A binder for this site on the bacterial DNA repair protein LigD faced a mixed chemical problem. Leucine, valine and isoleucine side chains lay exposed on β-strands among lysines and arginines, so a partner had to cover a greasy surface while accommodating the positive charges around it.

The target sequence was: MADQEAPPDADVKAGASRSKQHGAPKRKRPDRSRFVIQKHDATSLHYDFRLEIGGVLVSWSIPKSPSLDPGDKRLAIRTEDHSLEYADFEGRIPEGEYGAGSVLVWDSGTFTNLSETAIEQDLADGRMSIWLEGHKLHGAFAMVRTRPSSTQEQWLLIKKDDEGAYHEHHPGATLPESVLSGRTSEELS

The starting design, an 86-residue minibinder, was: MSELKKNILELLEKYGKISDERLEEVKKALEEAKEVYVQAFEQGGKNKLAVFIMDEDDELISYIVELKKKLKVEVKDDKLYVEVLE

This is the structural model for those sequences.
Amino acid sequence: MADQEAPPDADVKAGASRSKQHGAPKRKRPDRSRFVIQKHDATSLHYDFRLEIGGVLVSWSIPKSPSLDPGDKRLAIRTEDHSLEYADFEGRIPEGEYGAGSVLVWDSGTFTNLSETAIEQDLADGRMSIWLEGHKLHGAFAMVRTRPSSTQEQWLLIKKDDEGAYHEHHPGATLPESVLSGRTSEELS
Amino acid sequence: MSELKKNILELLEKYGKISDERLEEVKKALEEAKEVYVQAFEQGGKNKLAVFIMDEDDELISYIVELKKKLKVEVKDDKLYVEVLE
Repeated sequence: MADQEAPPDADVKAGASRSKQHGAPKRKRPDRSRFVIQKHDATSLHYDFRLEIGGVLVSWSIPKSPSLDPGDKRLAIRTEDHSLEYADFEGRIPEGEYGAGSVLVWDSGTFTNLSETAIEQDLADGRMSIWLEGHKLHGAFAMVRTRPSSTQEQWLLIKKDDEGAYHEHHPGATLPESVLSGRTSEELS
Repeated sequence: MSELKKNILELLEKYGKISDERLEEVKKALEEAKEVYVQAFEQGGKNKLAVFIMDEDDELISYIVELKKKLKVEVKDDKLYVEVLE
């Protein structure tokens, strides 16, 4: 009966078996998780911003390219969660299927929670402060949910004004290629 | 009301698929807005405008309005720039 954390061991959260070591942190990154941005060149070009939270990729569709300019507030439309394995997907989704078009991994890396509140609570509250360490995007970002005028959540993605901020810098246009393959959307179509 | 807010209302009146009642709702929200942000975008093959309004309590409210035409919309130095794209 035990089972706290990944394998159900009695006190792993508190378990009776092997997994737990006292005092010595081995890879201490409890607040670092994956992020990915997939560029989806479909009927309506958009960027899918995904954060690993609670074992899934919590996802937003961002119709305009991501920005490092603190003056830019990007609409981020919440979409369905995705499995973690989807984070590395590149390819063409055939015509006739939902989301037809090309998909590439435009950026990837890790994020760190800058808030003292757990990221799951921040997501539920509609206010996240995170630090991205990607190949293209770096630095502090805020995500803020607006009061809904519909059932689909609308958020803003906002670059904070720090060392990673660059006025009028829009890496979607200047750095268009996949960080995995080096290819562009045109090369995948 | 600021000139930017008036121009946003005129944009919605001219190019928005929006009822009079909803337009009045947006107008009232804009009258009390501390800040406003707008973004034209395409979703599901439809042209849309997002209007984000920060109220006095720093709460964000959004209005998403389908547009009659494809627009390029920018705000710079509190001026609204609108270009009809075809």

Every structure and binding outcome described here was computed, not measured. Each candidate was made from the best design up to that point, called the parent sequence. Residues belong to the binder unless marked as the target's.

## Candidate 1

The first candidate combined F52P, L60I, I61L and Y63A. On strand 2, F52 had touched target L75, T146 and L156. On strand 3, L60 had met target V144, T146 and L156, I61 had rested on target R147, and Y63 had lacked a steady partner.

Frankly, the mutant looked like a large step backward in predicted binding. No reliable binding mode emerged, perhaps because proline, lacking a backbone NH, disrupted strand 2.

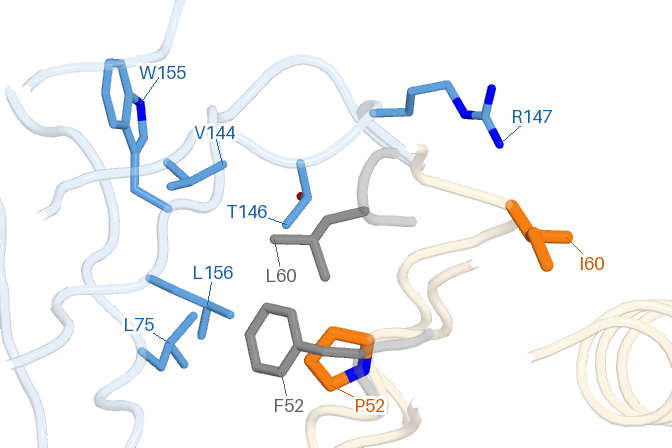
L60I and F52P overlaid on the parent's pose near target L75, V144 and L156, with old side chains gray, new ones orange and target residues blue. The close-ups each come from a single predicted structure, whose polar contacts are dashed; some don't hold up in repeat predictions, and the text doesn't count them.

## Candidate 2

Next came Q39L, G45H, F52N and L60F. Q39 had hydrogen-bonded to the backbone of target L75, and the G45 backbone to target S44, while F52 and L60 had shared target L156.

Against the parent sequence, this set likely lost heavily on binding. It could not be placed with confidence. Removing a hydrogen-bonding side chain and making position 52 polar may both have contributed.

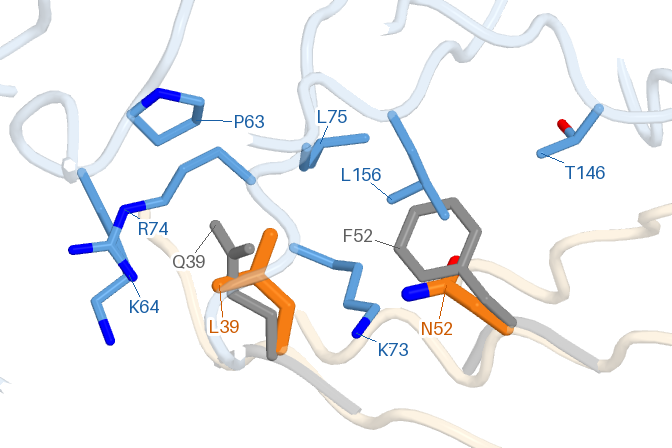
Q39L and F52N overlaid on the parent's pose near target K64, L75 and L156.

## Candidate 3

This candidate carried Y37Q, Q39E and Q43F on strand 1, plus I61N. Y37 had leaned on target K73, Q39 on target K64 and I61 on target R147, whereas Q43 had only grazed the surface.

Introducing these replacements increased predicted affinity, and the candidate became the parent sequence. E39 formed salt bridges with target K64 and R74, and F43 settled against target S61, P63 and I77. Q37 made only glancing contact, and N61 stayed on target R147. Charge pairing and added nonpolar contact plausibly helped, although no replacement was tested alone.

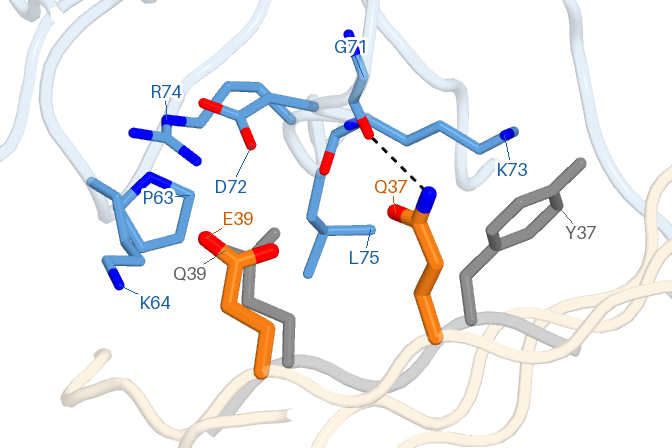
Q39E and Y37Q beside target K64, K73 and R74.

## Candidate 4

F52Y, E59D, N61E and Y63F were tried together. F52 had contacted target K73, L75 and L156, and Y63 target P148. E59 and N61 had both met target R147, E59 through a salt bridge.

With these replacements, binding would probably have been severely compromised. E61 gained a salt bridge to target R147, but the shorter D59 lost its own. Y52 no longer touched target K73, and F63 shifted to target S149. A hydroxyl beside the target's leucines may have been costly, though its effect could not be separated.

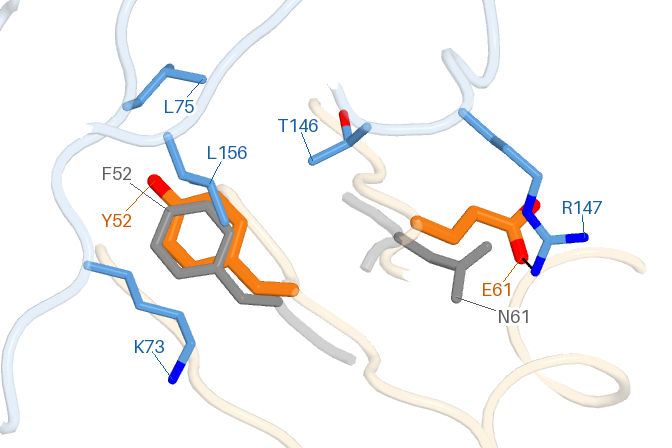
F52Y and N61E with target L75, R147 and L156.

## Candidate 5

K28E reversed a charge on helix 2, where the lysine had made no lasting target contact.

The mutant looked like a wash in the prediction and was not kept. E28 also found no partner, which probably explained the indifference.

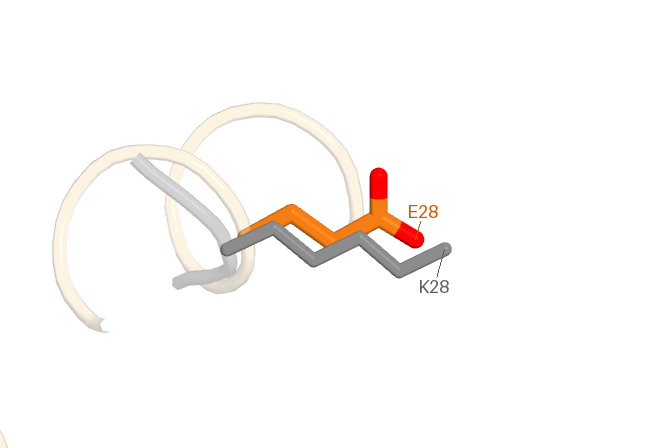
K28E, with no target residue near enough to draw.

## Candidate 6

E25G, E59A, L60F and S62E followed. E25 had brushed target P148, and E59 had paired with target R147. L60 and S62 had both bonded backbone to backbone with that arginine, and S62 had also hydrogen-bonded to target T146 and Q154.

This candidate likely bound far less well than the parent sequence, and no dependable complex was modelled. Removing a salt bridge while crowding the serine's position may have unseated strand 3.

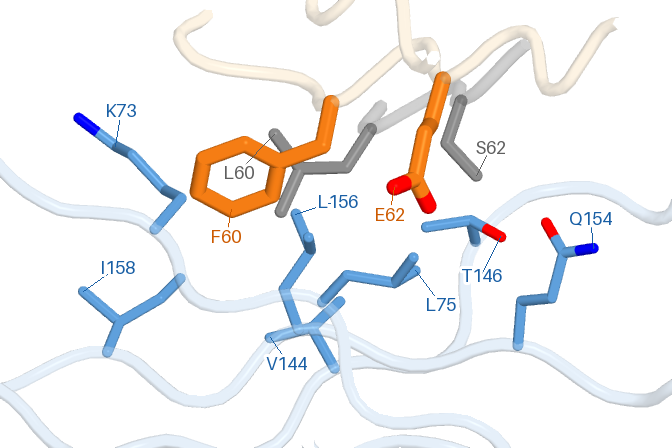
S62E and L60F near target V144, T146 and Q154.

## Candidate 7

E86Q neutralized the last residue's side chain, which had held no steady contact with the target.

The replacement left predicted affinity essentially unchanged and was not carried forward. Q86 remained unengaged, and a new hydrogen bond from N61 to target R147 brought no evident benefit.

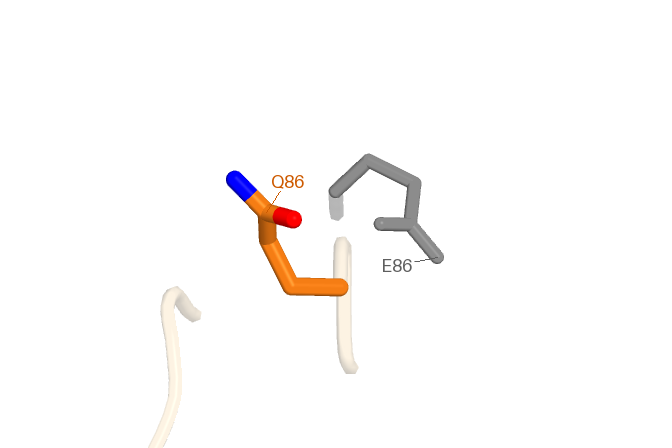
E86Q, with no target residue within drawing distance.

## Candidate 8

This set comprised Q37H, F43Q, G44D and N61H. F43 had covered target S61, P63 and I77, N61 had touched target R147, and Q37 and G44 had made only faint contacts.

Had these changes been adopted, binding would probably have been weakened. H37 met target K73, the D44 backbone bonded to target S44, and H61 stayed on target R147, but Q43 scarcely reached the surface. Losing the phenyl ring was a plausible cause, though F52, Y63 and I64 also shed contacts.

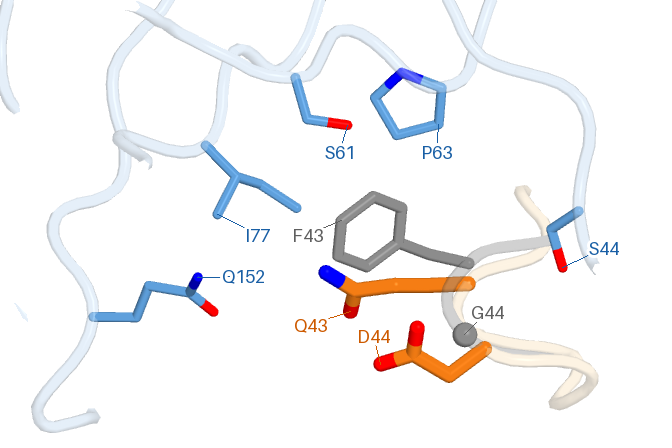
F43Q and G44D near target S44, P63 and I77.

## Candidate 9

Here the replacements were E25A, D55E, L60F and I64L. E25 and D55 had skimmed target P148 and R147, respectively. L60 had lain against target V144 and L156, and I64 against target L75 and Q154.

In predicted binding the mutant looked no better or worse, so the parent sequence stood. F60 kept its backbone bond and additionally reached target K73, T146 and I158, while L64 lost target Q154. Position 60 apparently could accept a larger hydrophobe, suggesting that L60F alone did not account for candidates 2 and 6.

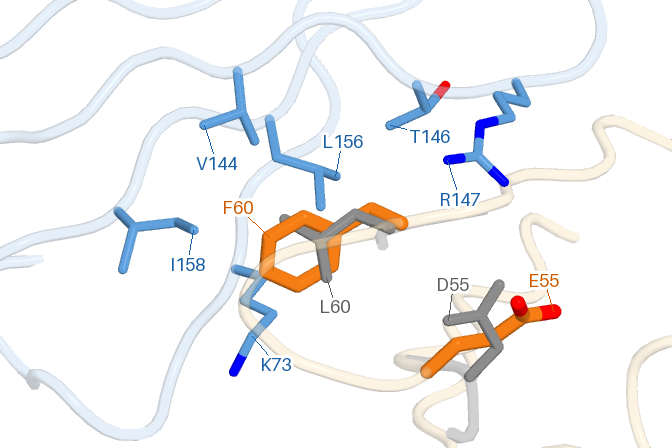
L60F and D55E with target V144, R147 and I158.

## Candidate 10

F52E put an acid in place of the ring that had touched target K73, L75 and L156.

Against the parent sequence, F52E likely lost on binding by a wide margin. E52 retained only target L156. Q37 gained a hydrogen bond to the backbone of target K73, but other contacts disappeared, including the salt bridge from E39 to target R74. Stripping water from a carboxylate beside a leucine was probably expensive.

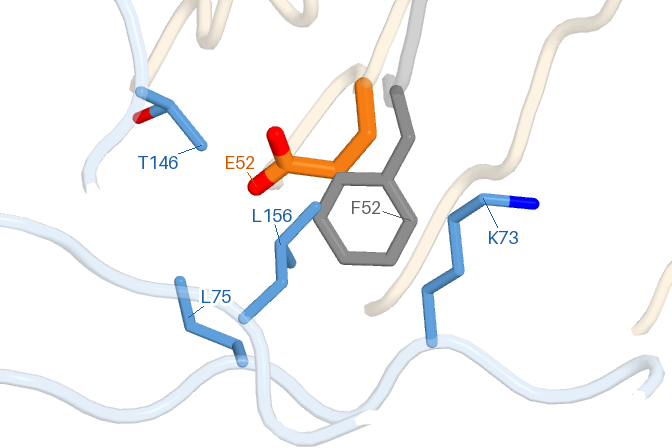
F52E near target K73, L75 and L156.

## Candidate 11

F52I exchanged the same ring, with the same contacts, for a branched aliphatic side chain.

Introducing F52I raised computed affinity, making this the new parent sequence. I52 touched only target L156, Q37 bonded to the backbone of target K73, and F43 lost target P63. Those shifts had also accompanied F52E, so they did not explain the gain. A compact, nonpolar side chain may simply have fitted better, and β-branched residues generally favor strands.

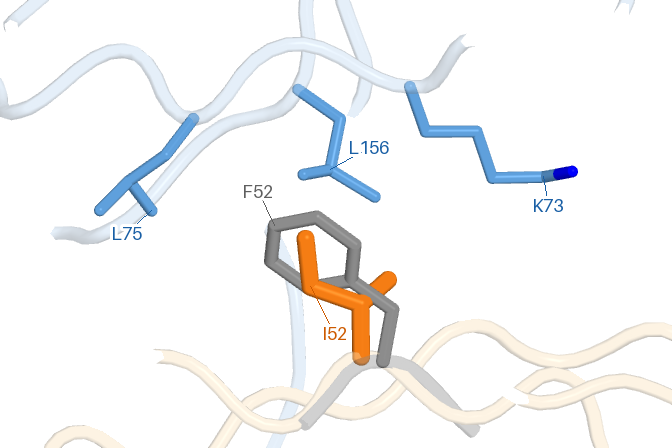
F52I near target K73, L75 and L156.

## Candidate 12

A40F, F41K, E59Q and L60R were combined. A40 had grazed target K64, F41 had covered target P63 and L75, E59 had paired with target R147, and L60 had contacted target K73, V144 and L156.

With this combination, binding would probably have been badly impaired. The prediction gave no trustworthy placement, possibly because two hydrophobic contacts had become positive charges facing an already basic site.

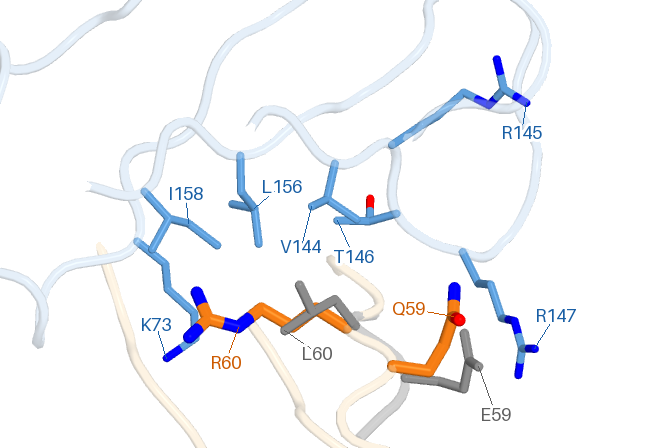
L60R and E59Q overlaid on the parent's pose near target V144, R147 and L156.

## Candidate 13

This candidate carried E39D, I52E, L60E and Y63K. E39 had paired with target R74, I52 and L60 had shared target L156, and Y63 had rested on target P148.

The mutant looked like a major setback for predicted binding, with no convincing complex. Acids at positions 52 and 60 probably suited the nonpolar patch poorly, consistent with F52E.

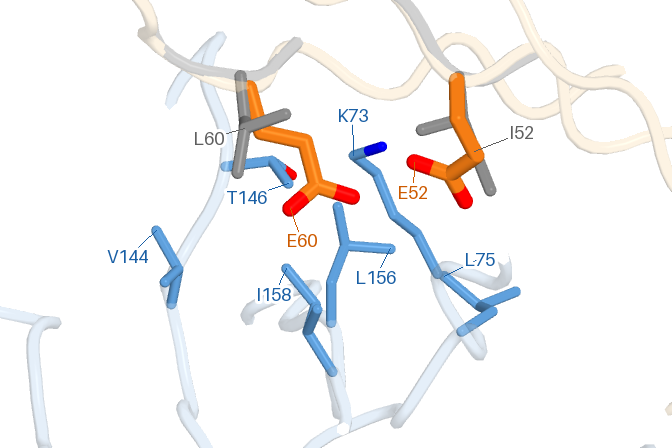
L60E and I52E overlaid on the parent's pose near target L75, V144 and L156.

## Candidate 14

Y63K alone replaced the tyrosine that had lain against target P148.

Compared with the parent sequence, Y63K likely lost on binding. K63 found no steady partner, and E39 lost its salt bridge to target R74, although F41, E42 and F43 gained contacts. Aromatic rings often stack well on proline, and lysine was presumably a poor substitute.

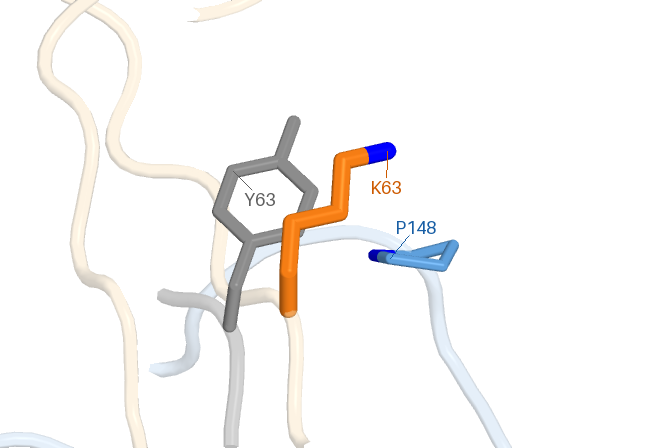
Y63K beside target P148.

## Candidate 15

Q37R, F41M, I52R and N61Q were made together. Q37 had bonded to the backbone of target K73, F41 had touched target P63 and L75, I52 target L156, and N61 target R147.

Introducing them sharply decreased predicted affinity and left the binder without a credible position. The arginines may have been repelled by the target's basic residues, with R52 also putting charge against nonpolar surface.

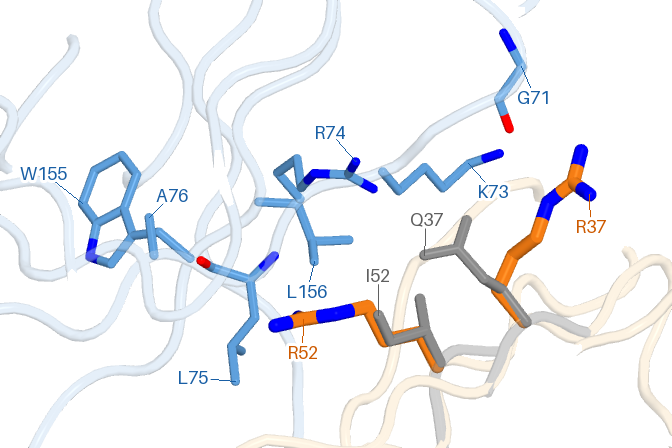
Q37R and I52R overlaid on the parent's pose near target K73, R74 and L156.

## The resulting design

Candidate 11 was the best overall, carrying Y37Q, Q39E, Q43F, F52I and I61N, and was predicted to bind far better than the starting design.

Its sequence was: MSELKKNILELLEKYGKISDERLEEVKKALEEAKEVQVEAFEFGGKNKLAVIIMDEDDELNSYIVELKKKLKVEVKDDKLYVEVLE

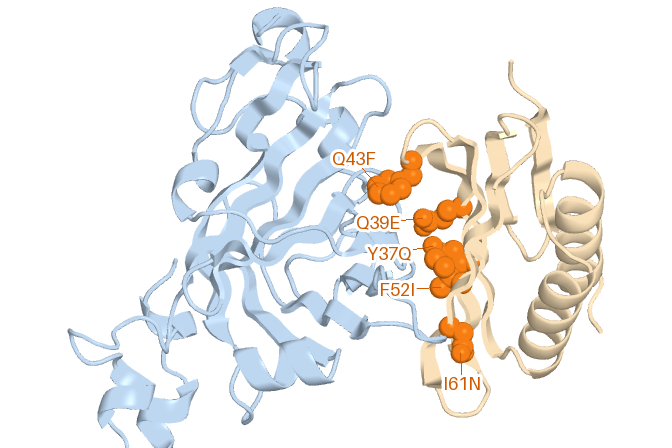
The final complex, with the target pale blue, the binder pale orange and side chains that differ from the start as orange spheres.

The predictions favored a nonpolar center, with isoleucine at position 52 against target L156 and leucine, or possibly phenylalanine, at position 60 against target V144 and L156. F41 and I64 covered target L75, while the rings of F43 and Y63 met target I77 and P148, respectively.

Around that center, the favored design paired E35, E39 and E59 with target K73, R74 and R147, respectively. Neutral polar Q37 and S62 supplied hydrogen bonds, and strand 3 bonded to the backbone of target R147. Among interface positions, only 52 and 63 were tested singly, so the other preferences were less certain.

The predictions disfavored an acid at position 52 and lysine at 63, along with combinations that put charge at 41 or 60, or proline or a polar group at 52. Acids appeared to suit this target where they could reach a lysine or arginine while leaving its hydrophobic patch to nonpolar side chains.